Design review of a nanobody against a phage protein

The target was a phage protein from a bacterial source, possibly a single domain of it. Its binding site combined two helical stretches with neighbouring loops, mixing hydrophobic and polar side chains.

Target sequence: MTETEVFKFEKIQSQIDGIYKEIGLLSRKSPNDAVNKFKLKFINQLLIDANGLLTEDYKPLQGFDSFDDDDLPTNSDVTMIFEQYLNCLEKLRSDNITTKDYEHGWFWIVDGEASSIKTIKPKKLNIK

Starting nanobody: QWQLVESGGGLVQAGGSLRLSCTASGFTASDFAWGWYRQTAGNEREWVAFILRSRIKFYADSVKGRFTISRDNAKNTVYLQMNSLKPEDTAVYYCAAIAFHPRNGGPDVELYWGQGTPVTVSS

Folding the sequences together gives this model.
Amino acid sequence: MTETEVFKFEKIQSQIDGIYKEIGLLSRKSPNDAVNKFKLKFINQLLIDANGLLTEDYKPLQGFDSFDDDDLPTNSDVTMIFEQYLNCLEKLRSDNITTKDYEHGWFWIVDGEASSIKTIKPKKLNIK
Amino acid sequence: QWQLVESGGGLVQAGGSLRLSCTASGFTASDFAWGWYRQTAGNEREWVAFILRSRIKFYADSVKGRFTISRDNAKNTVYLQMNSLKPEDTAVYYCAAIAFHPRNGGPDVELYWGQGTPVTVSS
Repeated sequence: MTETEVFKFEKIQSQIDGIYKEIGLLSRKSPNDAVNKFKLKFINQLLIDANGLLTEDYKPLQGFDSFDDDDLPTNSDVTMIFEQYLNCLEKLRSDNITTKDYEHGWFWIVDGEASSIKTIKPKKLNIK
Repeated sequence: QWQLVESGGGLVQAGGSLRLSCTASGFTASDFAWGWYRQTAGNEREWVAFILRSRIKFYADSVKGRFTISRDNAKNTVYLQMNSLKPEDTAVYYCAAIAFHPRNGGPDVELYWGQGTPVTVSS
């Protein structure tokens, strides 16, 4: 990955995780309610961005880009789709980070080399 | 206690059609999203189609225009209508029930699998 791709990746992963947590709370209260059209626009932009970051081997759903404007996905539908993307994004991150000799922590691999960009250790996921 | 039973697989000529069925027991089909996956020998399972709880449907690029997923909640059954079959569609087809389990601070998603139904498309 390039340095620009790493920063874009971190931003998008954080935004998807934030919406996933918010929609997860709504799914507990109102699982069958449709997301509003304002949230749907933002959700679709995040899905498009995630599909742009994920190469063929990392995409969870080959042929899915985003919901149609006229779709009315429920809170539980969005939660399910976002969990698939979060798992695949973490797999991509985990394959592109490493440790360095004589340094504490984990770092992104940029242009084939360990970089100065810090990150957390790989997460254990419920990969299905 | 719960069970997913796929049926409708078999041998078919290229250009032919099959309809796969997945009947759930111990589940209420309307509470789940549903999917079809397929697997060839030596490969990972490949996503084919989803039908969401809202009934929104998605298809893999390799099957768009040829396959249709549907759900009959009264029969607790999910279908995959497969038309214009190609030798490349030869695989074991698996039904998956996709559960939403709200948990502490966020939900977990879990897939429940059937046993699979083999489909062979001869040229």

All structures and binding outcomes here were predicted by computation, and none was measured in an experiment. Numbering runs sequentially along each chain, without an antibody scheme. Each variant was compared with the parent sequence, meaning the best design up to that point.

1. Swapping aspartate 108 to valine in the binder's CDR3 loop did not move predicted binding. The aspartate had only grazed the target's Tyr20 and Glu83, and valine made no lasting contact, which suggested that the charge mattered little. Two contacts from the binder's CDR2 loop also lapsed without evident cost. The parent sequence was kept.

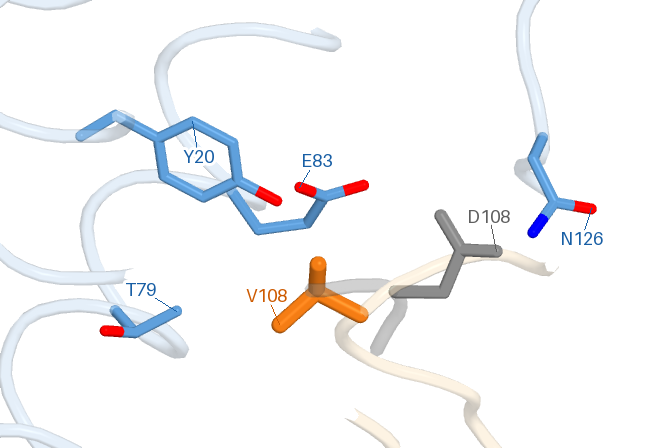
Aspartate 108 to valine near target Tyr20, Thr79 and Glu83, with the old side chain gray, the new one orange and target residues blue. Dashes in these pictures mark polar contacts in a single prediction; the text follows the consensus of the predictions, so the two can differ.

2. Changing proline 107 to isoleucine in CDR3 made the binder stickier toward the target in the prediction. Proline had rested against the target's Tyr20, whereas isoleucine lay against Ser27 and Thr79, one from each helical stretch. The branched hydrocarbon probably filled the space between them better, although the binder's Pro102 lost its packing against target Arg28. This variant became the parent sequence.

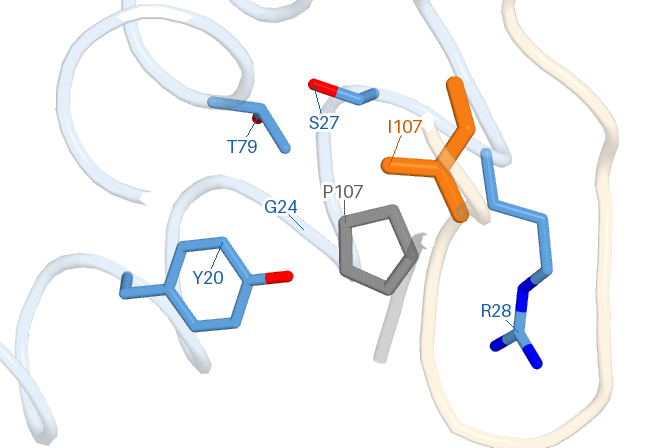
Proline 107 to isoleucine among target Tyr20, Ser27, Arg28 and Thr79.

3. The variant with phenylalanine 100 to tryptophan, proline 102 to leucine and glycine 105 to glutamate, all in CDR3, was predicted to bind far less tightly than the parent sequence. Tryptophan kept phenylalanine's contact with target Ser76 but exchanged Met80 for Ser27 and Pro31. Leucine pressed on target Arg28, which proline had only brushed, while glutamate lost glycine's faint contact with Leu25 and Arg28. With several contacts gained, the interface offered no clear explanation, and no single swap could be blamed. All three were dropped.

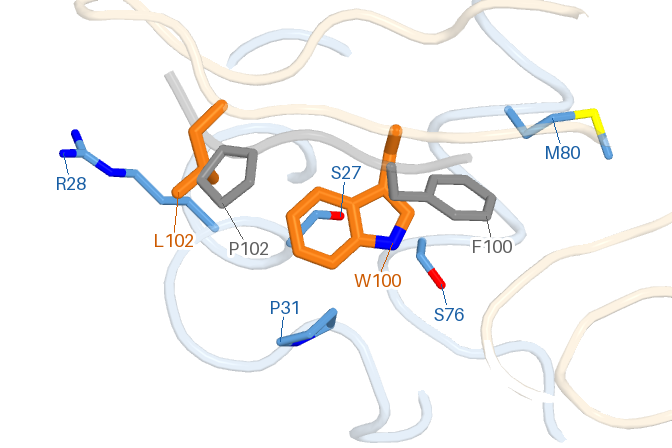
Phenylalanine 100 to tryptophan and proline 102 to leucine, with target Ser27, Arg28, Pro31, Ser76 and Met80.

4. Phenylalanine 50 to histidine, in CDR2, seemed to hurt modelled binding badly. The phenyl ring had sat against the target's Leu61 and Met80, and with histidine the binder could no longer be placed reliably. A smaller, polar ring was probably a poor partner for those two hydrophobic side chains. Phe50 stayed.

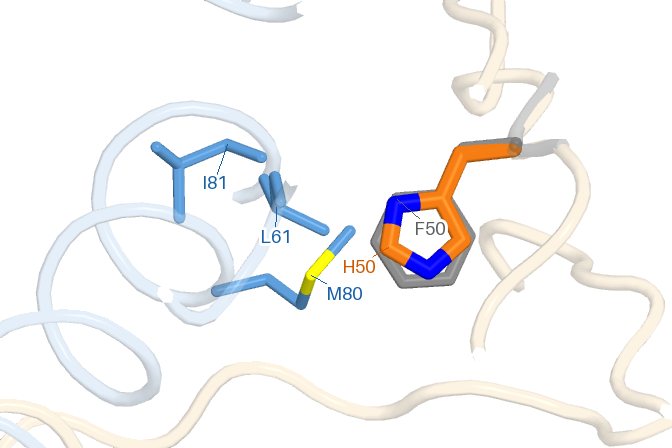
Phenylalanine 50 to histidine, overlaid on the parent's pose beside target Leu61, Met80 and Ile81.

5. Swapping isoleucine 56 to glutamate, phenylalanine 58 to tryptophan and isoleucine 107 to glutamine produced far looser predicted binding than the parent sequence. In CDR2, Ile56 had touched the target's Phe67, Asp71 and Pro73, and Phe58 had met its Phe64 and Phe67. Ile107 had bridged target Ser27 and Thr79. The variant had no dependable bound arrangement. Repulsion from Asp71, crowding of the aromatic patch and lost hydrophobic packing were all plausible but could not be separated. None of the swaps was kept.

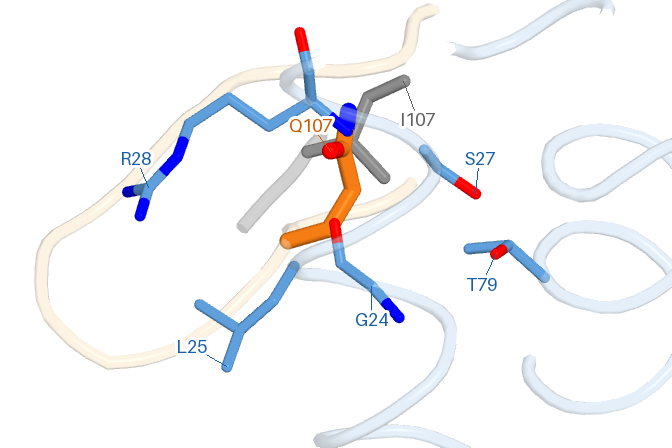
Isoleucine 107 to glutamine near target Ser27, Arg28 and Thr79.

6. Phenylalanine 50 to serine severely impaired computed binding. Serine offered only a short, polar side chain where the ring had covered target Leu61 and Met80, and the binder's position became uncertain. Together with the histidine result, this pointed to a need for nonpolar bulk here. The parent sequence stood.

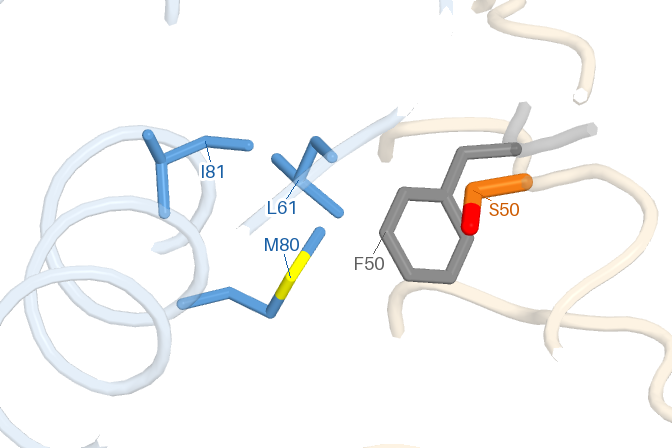
Phenylalanine 50 to serine opposite target Leu61, Met80 and Ile81.

7. Arginine 53 to leucine, phenylalanine 58 to asparagine and phenylalanine 100 to leucine together left the modelled binder much less sticky. Arg53 in CDR2 had hydrogen-bonded to target Asn32 and Ser76, and through its backbone to Asp77. Phe58 had lain against target Phe64 and Phe67, and Phe100 against Ser76 and Met80. No trustworthy complex emerged. Losing arginine's side-chain bonds or either ring could have been responsible, and the variant was discarded.

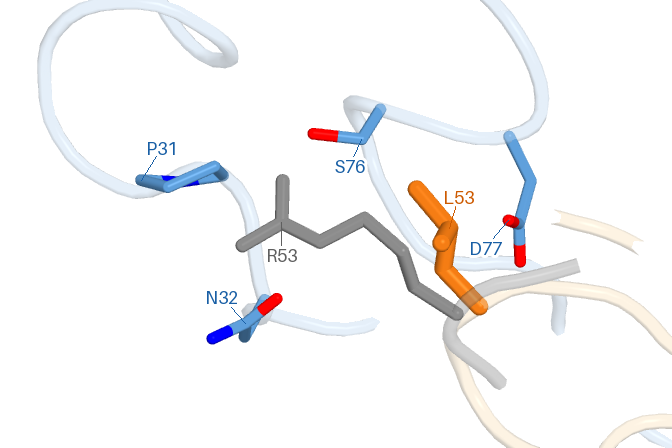
Arginine 53 to leucine beside target Pro31, Asn32, Ser76 and Asp77.

8. The variant carrying phenylalanine 50 to valine, isoleucine 56 to methionine and arginine 103 to glutamine was expected to bind far less tightly than the parent sequence. The swaps involved the ring facing target Leu61 and Met80, the packing around target Pro73, and a CDR3 residue whose backbone bonded to target Arg28. The new contacts could not be established. Earlier swaps made position 50 the likeliest cause, though this variant did not isolate it. Nothing was carried forward.

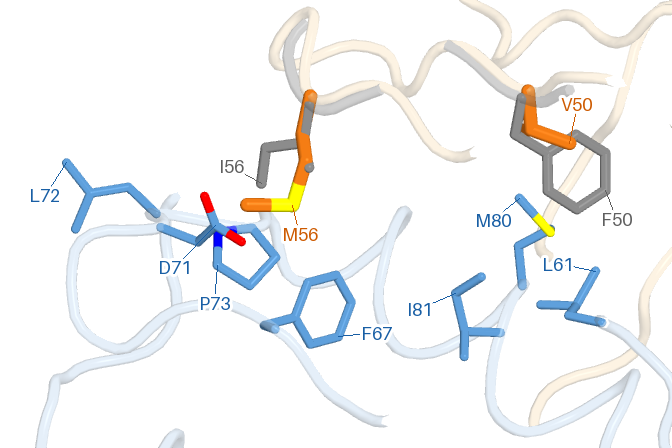
Isoleucine 56 to methionine and phenylalanine 50 to valine, overlaid on the parent's pose with target Leu61, Phe67, Asp71, Pro73 and Met80.

9. Alanine 33 to tyrosine, aspartate 108 to serine and valine 109 to phenylalanine seemed to help predicted binding greatly. Ala33 in CDR1 had made no stable contact, whereas tyrosine lay against the target's Ser76, Asp77 and Met80 and hydrogen-bonded to the side chains and backbones of the first two. Phe109 kept valine's contacts with target Met80 and Glu83 and added Thr79. Position 108 remained unengaged. Elsewhere, the binder's Phe100 gained target Pro31, Phe50 left Met80, and Arg53 and Ser54 lost their backbone bonds to Asp77. Fuller coverage of this helix probably explained the gain, but no one swap could take the credit. All three entered the parent sequence.

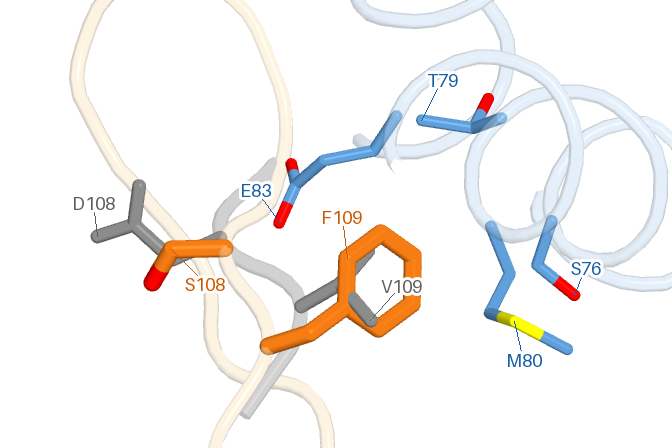
Valine 109 to phenylalanine and aspartate 108 to serine, with target Ser76, Thr79, Met80 and Glu83.

10. Leucine 52 to tryptophan in CDR2 gave far looser computed binding than the parent sequence. Leucine had rested on target Asp77, and the variant found no convincing placement. With the binder's Tyr33 and Ser54 also gathered around that aspartate, there may have been no room for an indole ring. Leu52 was retained.

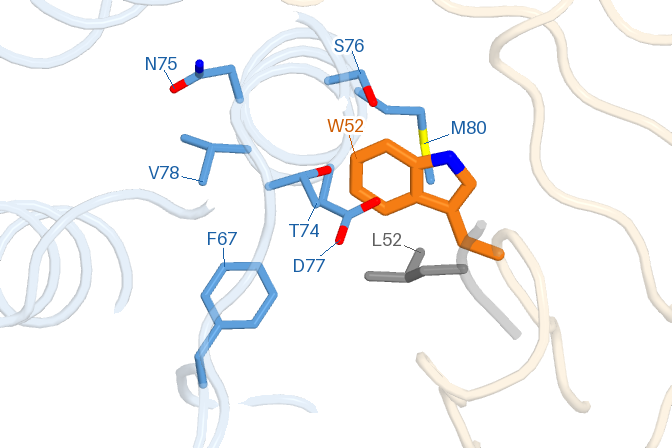
Leucine 52 to tryptophan, overlaid on the parent's pose near target Phe67, Thr74, Asp77 and Met80.

11. Tyrosine 33 to asparagine sharply impaired predicted binding. Asparagine still touched target Met80 but lost all of tyrosine's bonds and packing with Ser76 and Asp77. The binder's Arg53 and Ile107 also let go of Ser76, and Arg103 of Arg28, while new contacts with target Met80 and Glu83 did not compensate. A polar amide may have been costly to bury beside methionine, or may have unsettled its neighbours. Tyr33 stayed.

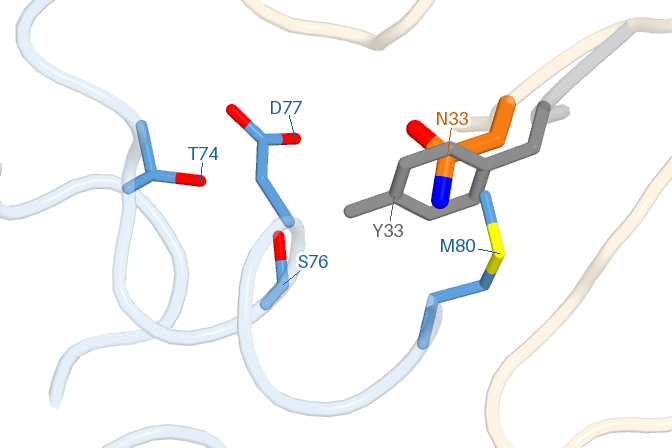
Tyrosine 33 to asparagine facing target Thr74, Ser76, Asp77 and Met80.

12. Arginine 103 to glutamine left the binder no more or less sticky in the prediction. Its backbone hydrogen bond to target Arg28 faded to a glancing contact, and the binder's Ile107 slipped off target Ser76. Neither interaction appeared to contribute much. The parent sequence was unchanged.

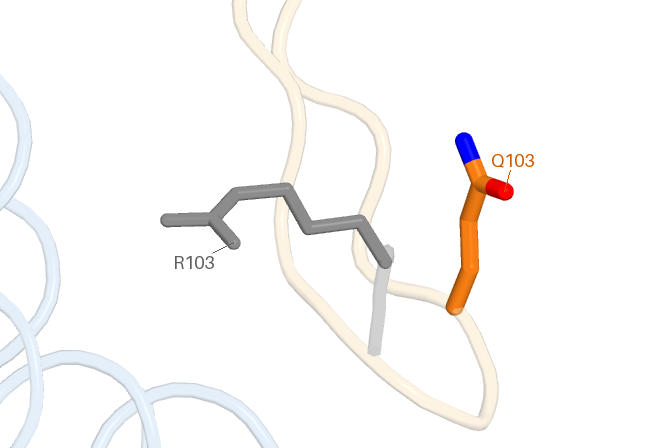
Arginine 103 to glutamine, with the parent overlaid on the variant's pose and no target residue near enough to draw.

13. The phenylalanine 100 to tyrosine variant was predicted to bind about as tightly as the parent sequence. The ring stayed on target Pro31, and tyrosine added a hydrogen bond to the backbone of target Ser27. That bond may only have repaid the cost of taking the hydroxyl away from water. Phe100 was kept.

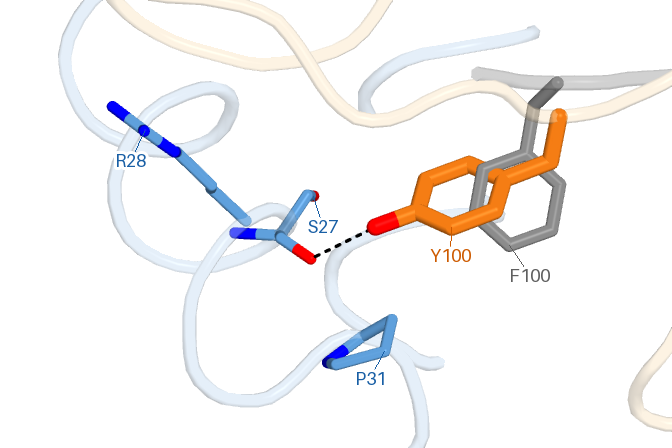
Phenylalanine 100 to tyrosine beside target Ser27, Arg28 and Pro31.

14. Arginine 103 to glycine seemed neutral for modelled binding. As with glutamine, the bond to target Arg28 gave way to a light touch, and the binder's Ile107 left target Ser76. Removing the whole side chain at no clear cost suggested that neither its charge nor its length was needed. The swap was not adopted.

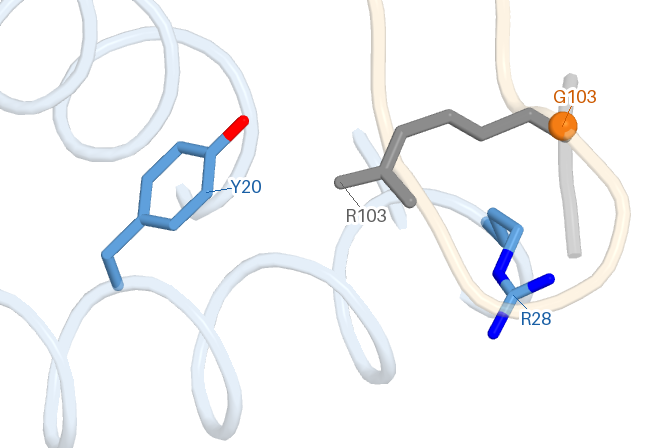
Arginine 103 to glycine with target Tyr20 and Arg28.

15. Tyrosine 33 to phenylalanine produced predicted binding equivalent to that of the parent sequence. The ring still covered target Ser76, Asp77 and Met80, though tyrosine's hydrogen bonds were gone. The binder's Arg53 regained its backbone bond to Asp77, and its Ile98 settled against Met80. The hydroxyl thus looked dispensable, perhaps because these neighbours made up for it. Tyr33 remained.

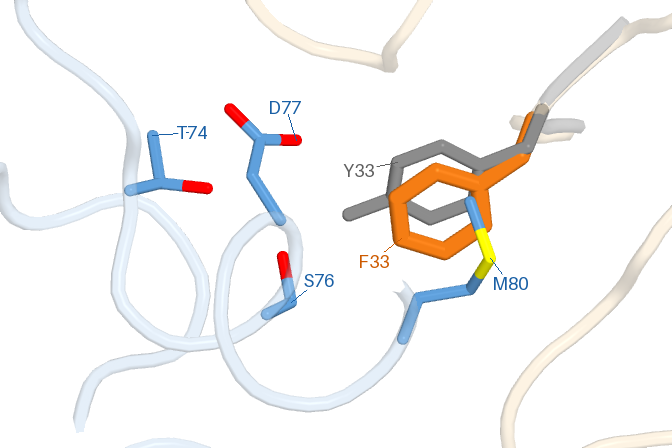
Tyrosine 33 to phenylalanine against target Thr74, Ser76, Asp77 and Met80.

16. Tyrosine 33 to threonine, arginine 103 to methionine and glycine 105 to alanine together did not move computed binding appreciably. Threonine kept only target Met80, Met103 lost the bond to target Arg28, and Ala105, like glycine, merely skimmed that helix. The binder's Arg53 and Ile98 again picked up Asp77 and Met80, while Phe109 lost target Glu83. A ring at position 33 was therefore not essential in this combination. Threonine and asparagine made the same direct contact, so their difference may have lain in threonine's methyl group or in the preserved Arg53 bonds, although the accompanying swaps clouded the comparison. The parent sequence stood.

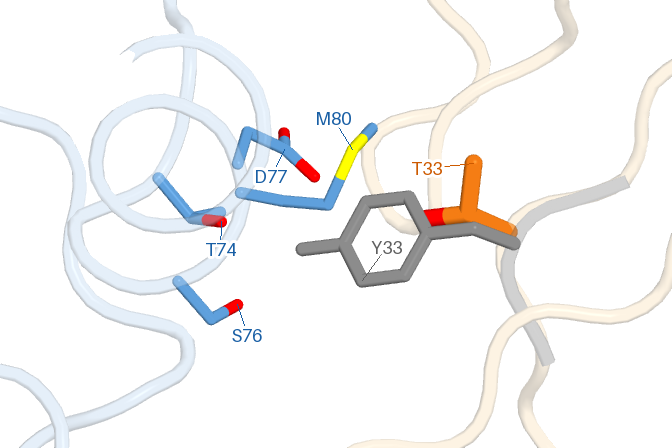
Tyrosine 33 to threonine near target Thr74, Ser76, Asp77 and Met80.

The best design was variant 9, which differed from the start by Tyr33, Ile107, Ser108 and Phe109. It was predicted to bind far better than the starting nanobody, with a confidently modelled interface.

Final sequence: QWQLVESGGGLVQAGGSLRLSCTASGFTASDFYWGWYRQTAGNEREWVAFILRSRIKFYADSVKGRFTISRDNAKNTVYLQMNSLKPEDTAVYYCAAIAFHPRNGGISFELYWGQGTPVTVSS

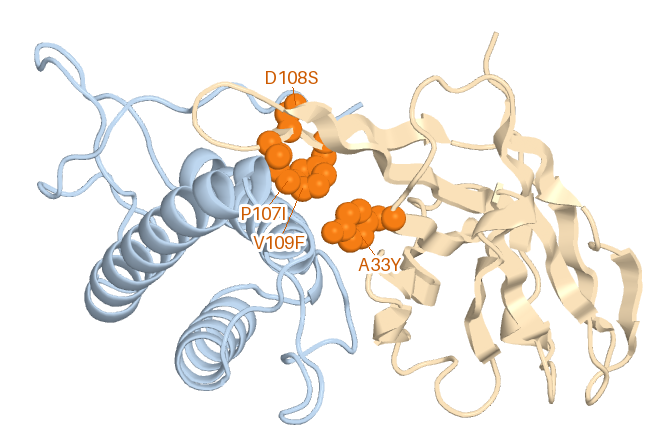
The final complex, with the target pale blue, the binder pale orange and side chains that differ from the start as orange spheres.

Overall, the predictions favored hydrophobic coverage of the target's helix from Ser76 to Glu83 and of the loop patch formed by Leu61, Phe64 and Phe67. On the binder, single swaps supported a large nonpolar ring at position 50, leucine over a bulkier residue at 52, and isoleucine over proline at 107. Position 33 did equally well with tyrosine or phenylalanine and accepted threonine in one combination. Aromatic rings at 58 and 109, isoleucine at 56 and a hydrogen-bonding arginine at 53 belonged to the favored interface, but were tested only alongside other swaps. Position 100 took phenylalanine or tyrosine, while 103 and 108 were permissive.

The predictions argued against polar residues at 50, tryptophan at 52 and asparagine at 33. They also gave little reward for hydroxyl hydrogen bonds at 33 or 100, where a ring already lay against the target.